The target was a transglycosylase SLT domain-containing protein from Polyangiaceae.

Target sequence: MDSIIAWAVGIMIAWAPPGTSHIKDAVETPEDGRARYHEIARAAAKVAYDPELKPLFGGPRGRAETMALLLSIAYFESGYRRDVDLGLGKLARGSGVDSCLLQIRVGAGKTREGWSHEDLVSDREKCFRSGLALIRRSFGACRKQEARDRLSAYTRGRCIVNDKHSRARIGRAQNVPRAPMADEAVLASMQGGKVKPAPRTAPATAAGNDS

Starting minibinder sequence: MKLTPEQRAEFKEAFAAYKEELRKEGNDGDDDIDVEDAFEFFIIGLHKKLGPPLPPDVEAELLELAEEM

Computed backbone of the complex, before any changes:
């Protein structure tokens, strides 16, 4: 876990250097921001490497690729801003019904999982679990699209050919440095054995094909 | 807040067309799309188009209609 968290923090810092916001409730020192990024990465890792959850991608790095996509979407939705992360102030809610780093829609008061806005900003794992579930539903709904367009239901509410929003999020996630393989050993210890990849062939595309 | 009969009919027509679009794009013809999934994405699309979110009671009424279909 620690090597995966360090890898993820490096990605987050490269995408959104901490301590640069001028938004009142988002102001923090770079040091405090890096510590907060570490906690975000820890929560994302707990979700992406949860043995009870199927990864979005197959192969030996499928869980790391899942984590990278979660962090990519969080980057586009929030920039990892402290106010969004902690639910502070009115700018944290986007259009007024969006919640937490992934801007999960809490329309009728709770997510599909039964979580309120307060649940999502007090427990980052819930934010990422709701997001992972929604991404998986988008991949399934748009599985006939090219892999890079399969997030279009998530981003746009429709399966769209050449969706720039889907492609930006998936593309950013695909361009990250290779994750350390220590995550397989951690997964094996958590599952009492071996990691079970989702597809039989290494994916050249986003998952969705198997979900 | 209650939707008018005209608004309810308009939603039903739009949502039925949207569900058919999703079936063509994502699922094979043997599996129906989960109504809650379709509704969730339908509302996401509305918010991207319209900007302001629907009031929660309006959204709840629309979900009830979607479940009845």
């Amino acid at each position: 876990m620690d090597s995966i968290i360090a890898w993820a923090v490096g990605i987050m810092i490269a995408w959104a250097p901490p301590g640069t916001s001028h938004i009142k409730d988002a102001v923090e020192t770079p040091e405090d921001g890096r510590a907060r990024y570490h906690e975000i990465a820890r929560a994302a890792a707990k979700v992406a490497y949860d043995p009870e959850l199927k990864p979005l991608f197959g192969g030996p790095r499928g869980r790391a690729e899942t984590m990278a996509l979660l962090l990519s979407i969080a980057y586009f939705e929030s920039g990892y801003r402290r106010d969004v992360d902690l639910g502070l102030g009115k700018l944290a809610r986007g259009s007024g019904v969006d919640s937490c780093l992934l801007q999960i829609r809490v329309g009728a008061g709770k997510t599909r999982e039964g979580w309120s806005h307060e649940d999502l900003v007090s427990d980052r794992e819930k934010c990422f679990r709701s997001g992972l579930a929604l991404i998986r539903r988008s991949f399934g709904a748009c599985r006939k699209q090219e892999a890079r367009d399969r997030l279009s239901a998530y981003t746009r509410g429709r399966c769209i050919v050449n969706d720039k929003h889907s492609r930006a999020r998936i593309g950013r996630a695909q361009n990250v440095p290779r994750a350390p393989m220590a995550d397989e050993a951690v997964l094996a210890s958590m599952q009492g054995g071996k990691v079970k990849p989702a597809p039989r062939t290494a994916p050249a595309t986003a998952a969705g094909n198997d979900s | 807040m209650k939707l008018t009969p005209e608004q309810r009919a308009e939603f039903k027509e739009a949502f039925a067309a949207y569900k058919e679009e999703l079936r063509k794009e994502g699922n094979d013809g043997d599996d129906d799309i989960d109504v809650e999934d379709a509704f969730e994405f339908f509302i996401i699309g509305l918010h991207k188009k319209l900007g302001p979110p629907l009031p929660p009671d309006v959204e709840a009424e629309l979900l009830e209609l979607a479940e009845e279909m």

All structures and binding outcomes here were computed, and none was measured.

The first step changed the binder's glutamate 36 to aspartate and isoleucine 43 to methionine in helix 2, and glutamate 67 to arginine in helix 3. The starting design had no reliable placement on the target, so the old contacts were unknown. Together the edits were a predicted gain for binding, and this variant became the incumbent. Asp36 lay against target Arg112 and Met43 against target Arg105, while Arg67 found no consistent partner. The helix 2 edits may have helped seat the binder, but none of the three was tested alone.

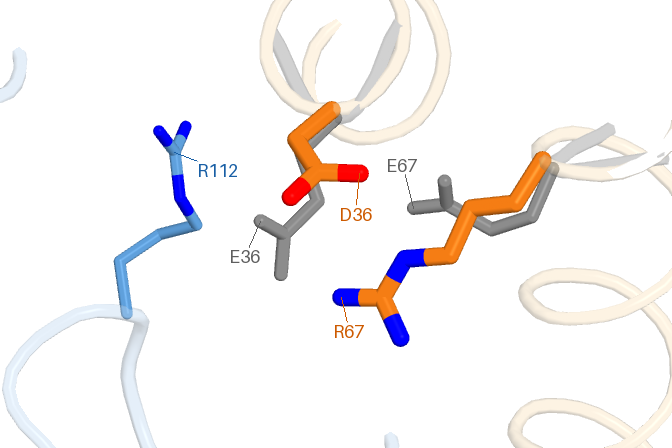
Glutamate 36 to aspartate and glutamate 67 to arginine, with target Arg112; old side chains are gray, new ones orange and target residues blue. Only one of the repeated predictions is pictured each time, with dashes for its possible hydrogen bonds; some don't hold up in repeat predictions, and the text doesn't count them.

The second step changed aspartate 28 to glycine, at a binder loop position with no lasting target contact. The takeaway was that predicted binding improved, and the edit was kept. Gly28 only grazed target Lys144, but its neighbors engaged: binder Gly26 formed a backbone hydrogen bond with that lysine, and binder Asp30 and Asp31 formed salt bridges with target Lys144 and Arg143, respectively. Glycine's backbone freedom probably let the acidic loop turn toward this basic patch.

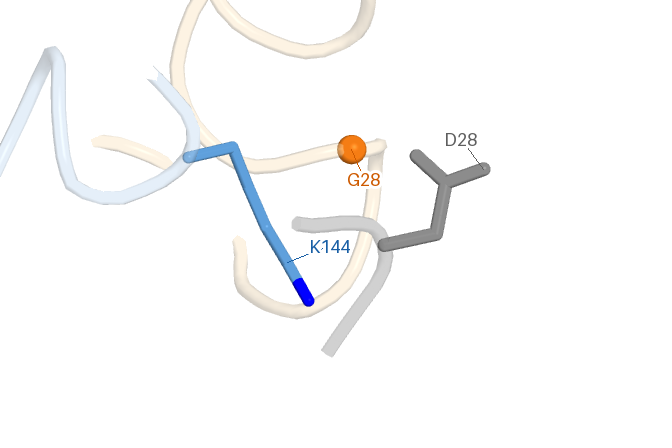
Aspartate 28 to glycine near target Lys144, with the old binder laid onto the new pose.

Next came isoleucine 33 to valine, in the same binder loop and again at a residue without a steady partner. This likely made the design a looser binder than the incumbent, and it was dropped. Val33 also stayed clear of the target, yet the bonds just gained by binder Gly26, Asp30 and Asp31 disappeared. Isoleucine's extra carbon may have helped support the loop's shape.

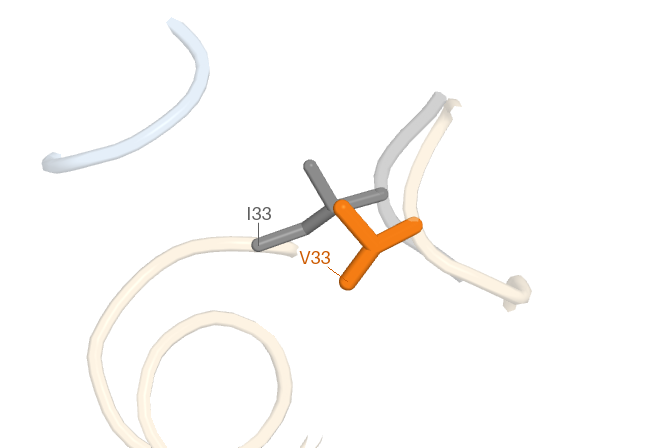
Isoleucine 33 to valine, with no target residue near enough to draw.

The fourth step changed glycine 45 to tyrosine in binder helix 2, where the glycine had brushed target Arg156 and Gly157. The edit sharply weakened predicted affinity, so glycine stayed. Tyr45 rested on target Gly157 and Arg158, while binder Phe41 lost its contact with Gly157. A bulky ring where there had been no side chain probably kept the helix from settling closely.

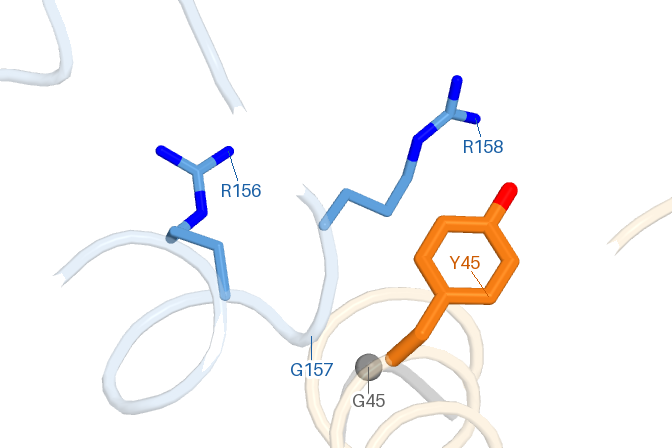
Glycine 45 to tyrosine, with target Arg156, Gly157 and Arg158.

The fifth step combined aspartate 30 to leucine, aspartate 36 to serine and glutamate 40 to glycine. In the incumbent, Asp30 paired with target Lys144, Asp36 lightly touched target Arg112, and Glu40 in helix 2 bridged target Arg112 and Arg137 while resting on Leu134. The set was a large predicted loss for binding and was discarded. No dependable bound arrangement remained. Removing three carboxylates facing a basic surface was a plausible cause, though a glycine could also have destabilized the helix.

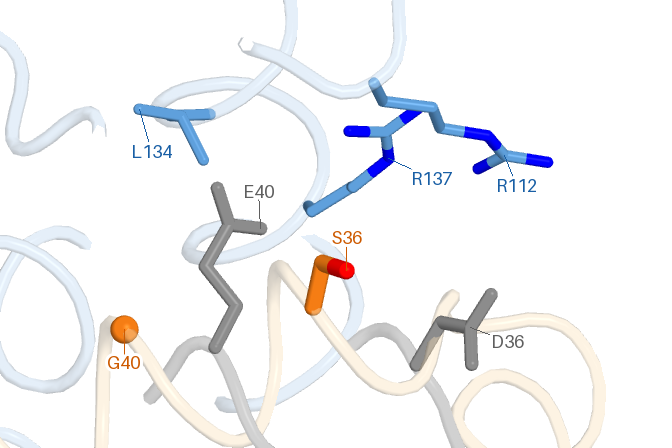
Glutamate 40 to glycine and aspartate 36 to serine, with target Arg112, Leu134 and Arg137.

The sixth step paired aspartate 31 to tyrosine with phenylalanine 41 to histidine. Binder Asp31 had formed a salt bridge with target Arg143, and Phe41 in helix 2 had nestled among target Leu134, Arg137, Ser138, Ala141, Ala153 and Gly157. The upshot was that modelled binding deteriorated greatly, and the incumbent stood. The variant could not be placed with confidence. The smaller, more polar histidine probably suited that largely nonpolar pocket poorly, but the lost loop charge may also have mattered.

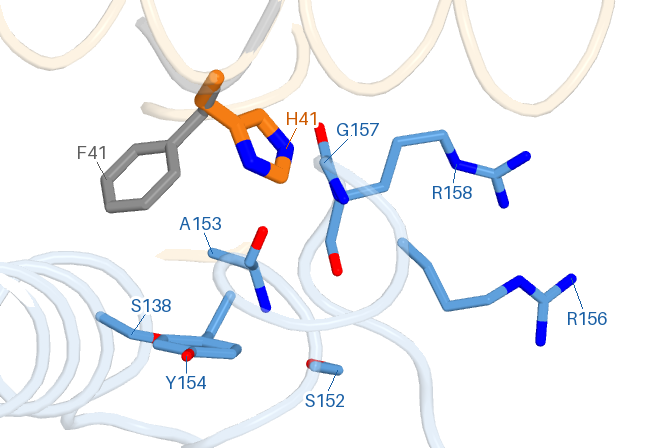
Phenylalanine 41 to histidine, laid onto the earlier design's pose, with target residues including Ser138, Ala153 and Gly157.

The seventh step changed glutamate 25 to aspartate, glutamate 40 to aspartate and lysine 48 to methionine. Binder Glu25 in helix 1 had hydrogen-bonded through its backbone to target Gln145; in helix 2, Glu40 had bridged target Arg112 and Arg137, and Lys48 had skimmed target Thr155. These edits were predicted to make a much looser binder and were not kept. The model offered no trustworthy contacts. Aspartate preserves charge but shortens reach, which might have strained the bridges from position 40, although that edit was not isolated.

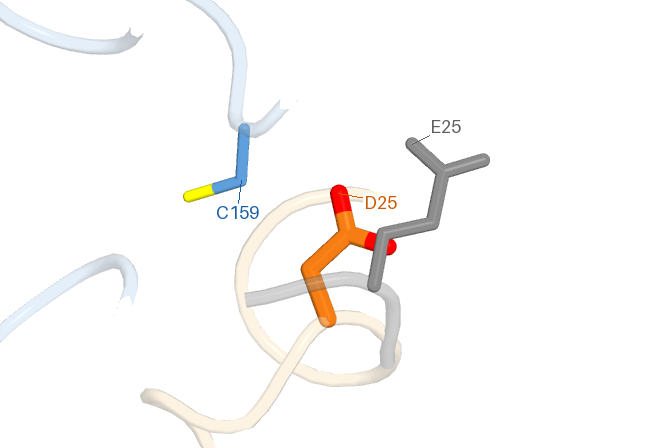
Glutamate 25 to aspartate, with target Cys159.

Then came lysine 48 to leucine with proline 56 to aspartate. Binder Lys48 had made only glancing contact with target Thr155, while Pro56 in helix 3 had sat against target Ala108. The pair greatly weakened expected affinity and was set aside. No convincing complex emerged. The modest old contacts did not explain so large an effect, though replacing a rigid proline might have altered how helix 3 sat.

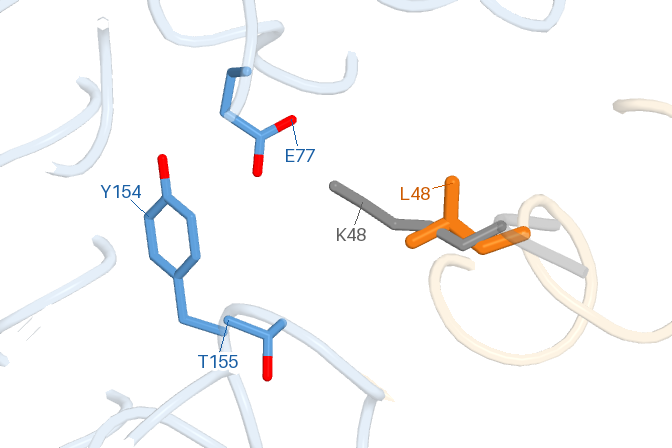
Lysine 48 to leucine, laid onto the earlier design's pose, with target Glu77, Tyr154 and Thr155.

The ninth step changed aspartate 34 to histidine in the binder's acidic loop, plus methionine 43 to isoleucine and isoleucine 44 to valine in helix 2. Asp34 had grazed target Arg112, while Met43 and Ile44 had leaned on target Arg105 and Gly157, respectively. The combination was a large computed loss for binding, leaving the incumbent in place. All three new residues still met those partners, and packing appeared from binder Val44, Phe41 and Pro53 to target Arg156, Tyr154 and Ser95, respectively. However, binder Asp30 and Asp31 lost their salt bridges, and Glu40 lost its bridge to target Arg112. The added packing apparently could not replace those charge pairs.

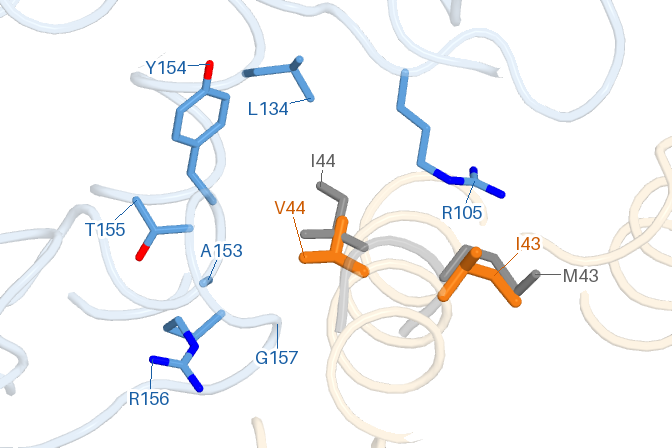
Isoleucine 44 to valine and methionine 43 to isoleucine, with target residues including Arg105, Arg156 and Gly157.

The tenth step changed proline 53 to alanine, in a binder loop where the proline lay against target Val97. The takeaway was that predicted binding held about steady, and the incumbent was retained. Ala53 touched the same valine, suggesting that a methyl group was enough there.

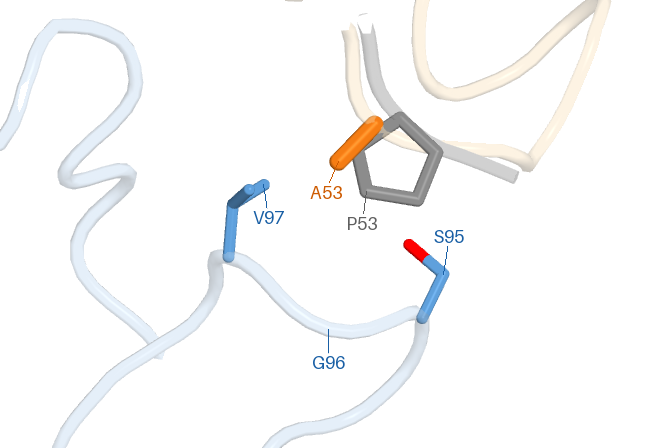
Proline 53 to alanine, with target Ser95, Gly96 and Val97.

The eleventh step repeated proline 53 to alanine alongside aspartate 34 to glutamate. The proline had rested on target Val97, and the aspartate had just reached target Arg112. The pair was predicted to make a tighter binder, and both edits entered the incumbent. Ala53 kept its contact, while Glu34 had no stable partner. Since alanine alone had been neutral, the gain probably came from glutamate or the combination, but these residues' contacts did not explain it.

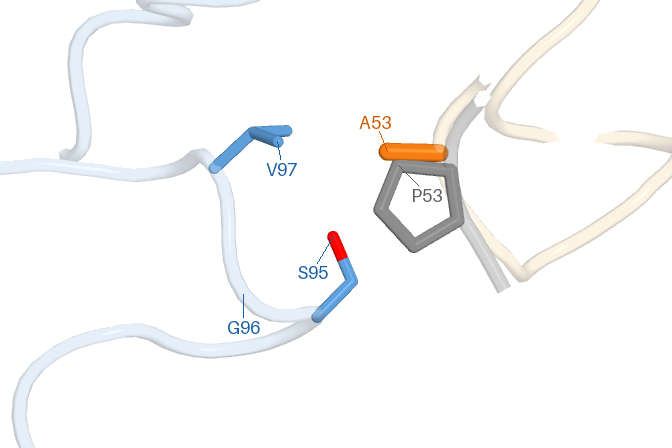
The proline 53 to alanine edit of this pair, with target Ser95, Gly96 and Val97.

The twelfth step changed aspartate 37 to glutamate, phenylalanine 41 to isoleucine and lysine 48 to tyrosine, all in binder helix 2. Asp37 had bridged target Arg112 and Arg137, Phe41 had filled its pocket, and Lys48 had brushed target Thr155. The edits severely weakened modelled affinity and were dropped. The binder no longer had a well-defined position. Branched isoleucine may have fitted the pocket less well than a flat ring, or the longer acid may have misaligned the bridges.

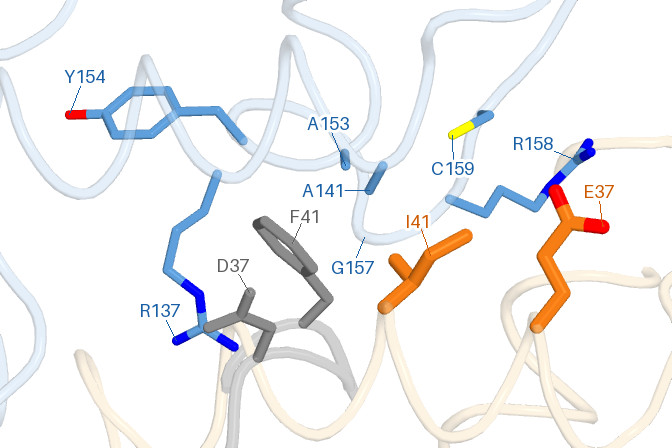
Phenylalanine 41 to isoleucine and aspartate 37 to glutamate, with target residues including Arg137, Ala141 and Ala153.

The thirteenth step combined glutamate 25 to aspartate, aspartate 36 to glutamate and phenylalanine 41 to valine. By now binder Glu25 formed a salt bridge with target Arg158 and hydrogen bonds with target Gln145 and the Cys159 backbone. Binder Asp36 lay against target Arg112, and Phe41 occupied its pocket. This set was a heavy predicted loss for binding and was not carried forward. Its placement was too uncertain to read contacts from. Valine probably underfilled the pocket, although resizing either acid could have contributed.

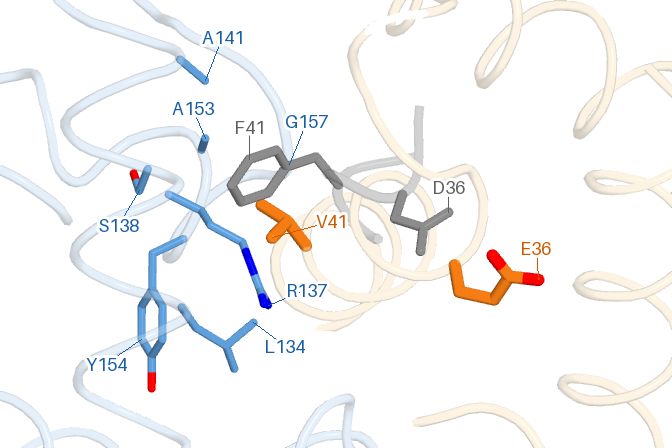
Phenylalanine 41 to valine and aspartate 36 to glutamate, with target residues including Leu134, Arg137 and Ala153.

The fourteenth step changed methionine 43 to isoleucine and histidine 47 to leucine in binder helix 2. Met43 had lain along target Arg105, and His47 had hydrogen-bonded to target Ser95. The upshot was that computed binding deteriorated steeply, so the incumbent remained. No reliable pose was found. Leucine's side chain cannot hydrogen-bond, and isoleucine is less flexible than methionine, so either edit might have been responsible.

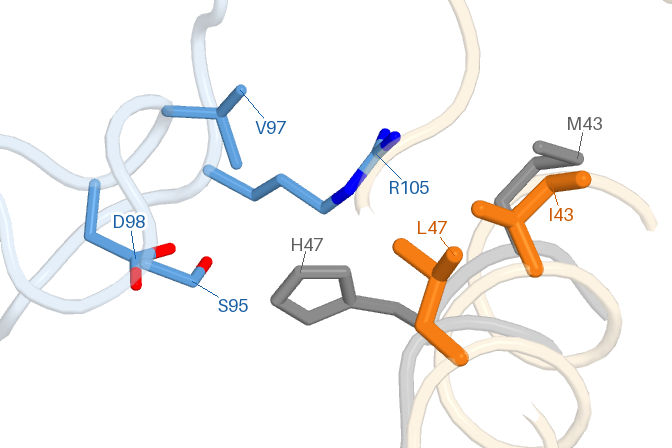
Histidine 47 to leucine and methionine 43 to isoleucine, with target Ser95, Val97, Asp98 and Arg105.

The fifteenth step changed glutamate 10 to leucine and glutamate 21 to arginine in binder helix 1, where neither glutamate had consistently touched the target. The edits were expected to make a tighter binder than the incumbent, and both were kept. Leu10 remained without a partner, while Arg21 sat near target Arg158, a normally unfavorable pairing of like charges. These contacts did not explain the gain; an indirect effect on helix 1 was possible.

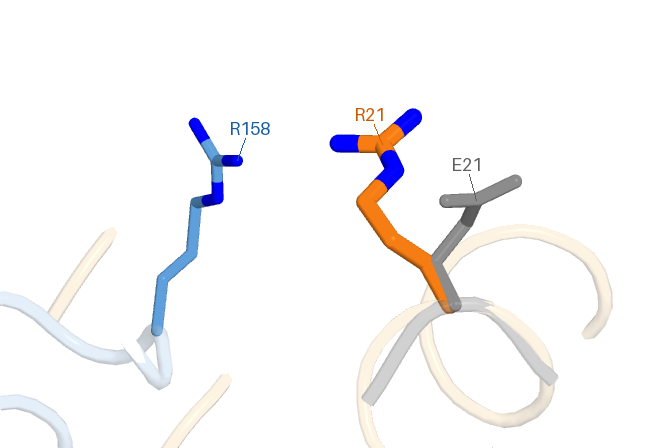
Glutamate 21 to arginine, with target Arg158.

That variant was the best overall, with a confidently modelled interface and far better predicted binding than the start. It carried the new residues Leu10, Arg21, Gly28, Glu34, Asp36, Met43, Ala53 and Arg67.

Final sequence: MKLTPEQRALFKEAFAAYKERLRKEGNGGDDDIEVDDAFEFFMIGLHKKLGPALPPDVEAELLELAREM

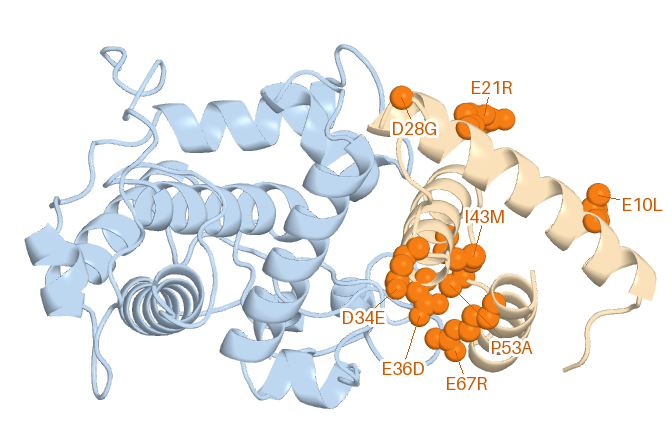
The whole final complex, with the target pale blue, the binder pale orange and side chains that differ from the start as orange spheres.

For this target, the predictions favored acidic side chains around a nonpolar center. In the final complex, binder Asp37 and Glu40 bridged target Arg112 and Arg137, and binder Glu34 now reached Arg112 too. Binder Asp30 and Asp31, with the Gly26 backbone, held the target's Arg143 and Lys144 patch, while binder Glu25 and Glu59 paired with target Arg158 and Arg105, respectively. At the center, the binder's aromatic Phe41 and aliphatic Ile44 covered target Leu134 and Gly157, with binder Tyr18 hydrogen-bonded to that glycine's backbone and flexible Met43 resting on target Arg105.

The predictions also favored glycine at binder positions 28 and 45 and isoleucine over valine at 33, while 53 accepted proline or alanine. They argued against a bulky ring at 45 and, less directly because those edits came in groups, against removing or shortening the bridging acids, replacing Phe41 with a smaller side chain, or returning position 43 to isoleucine.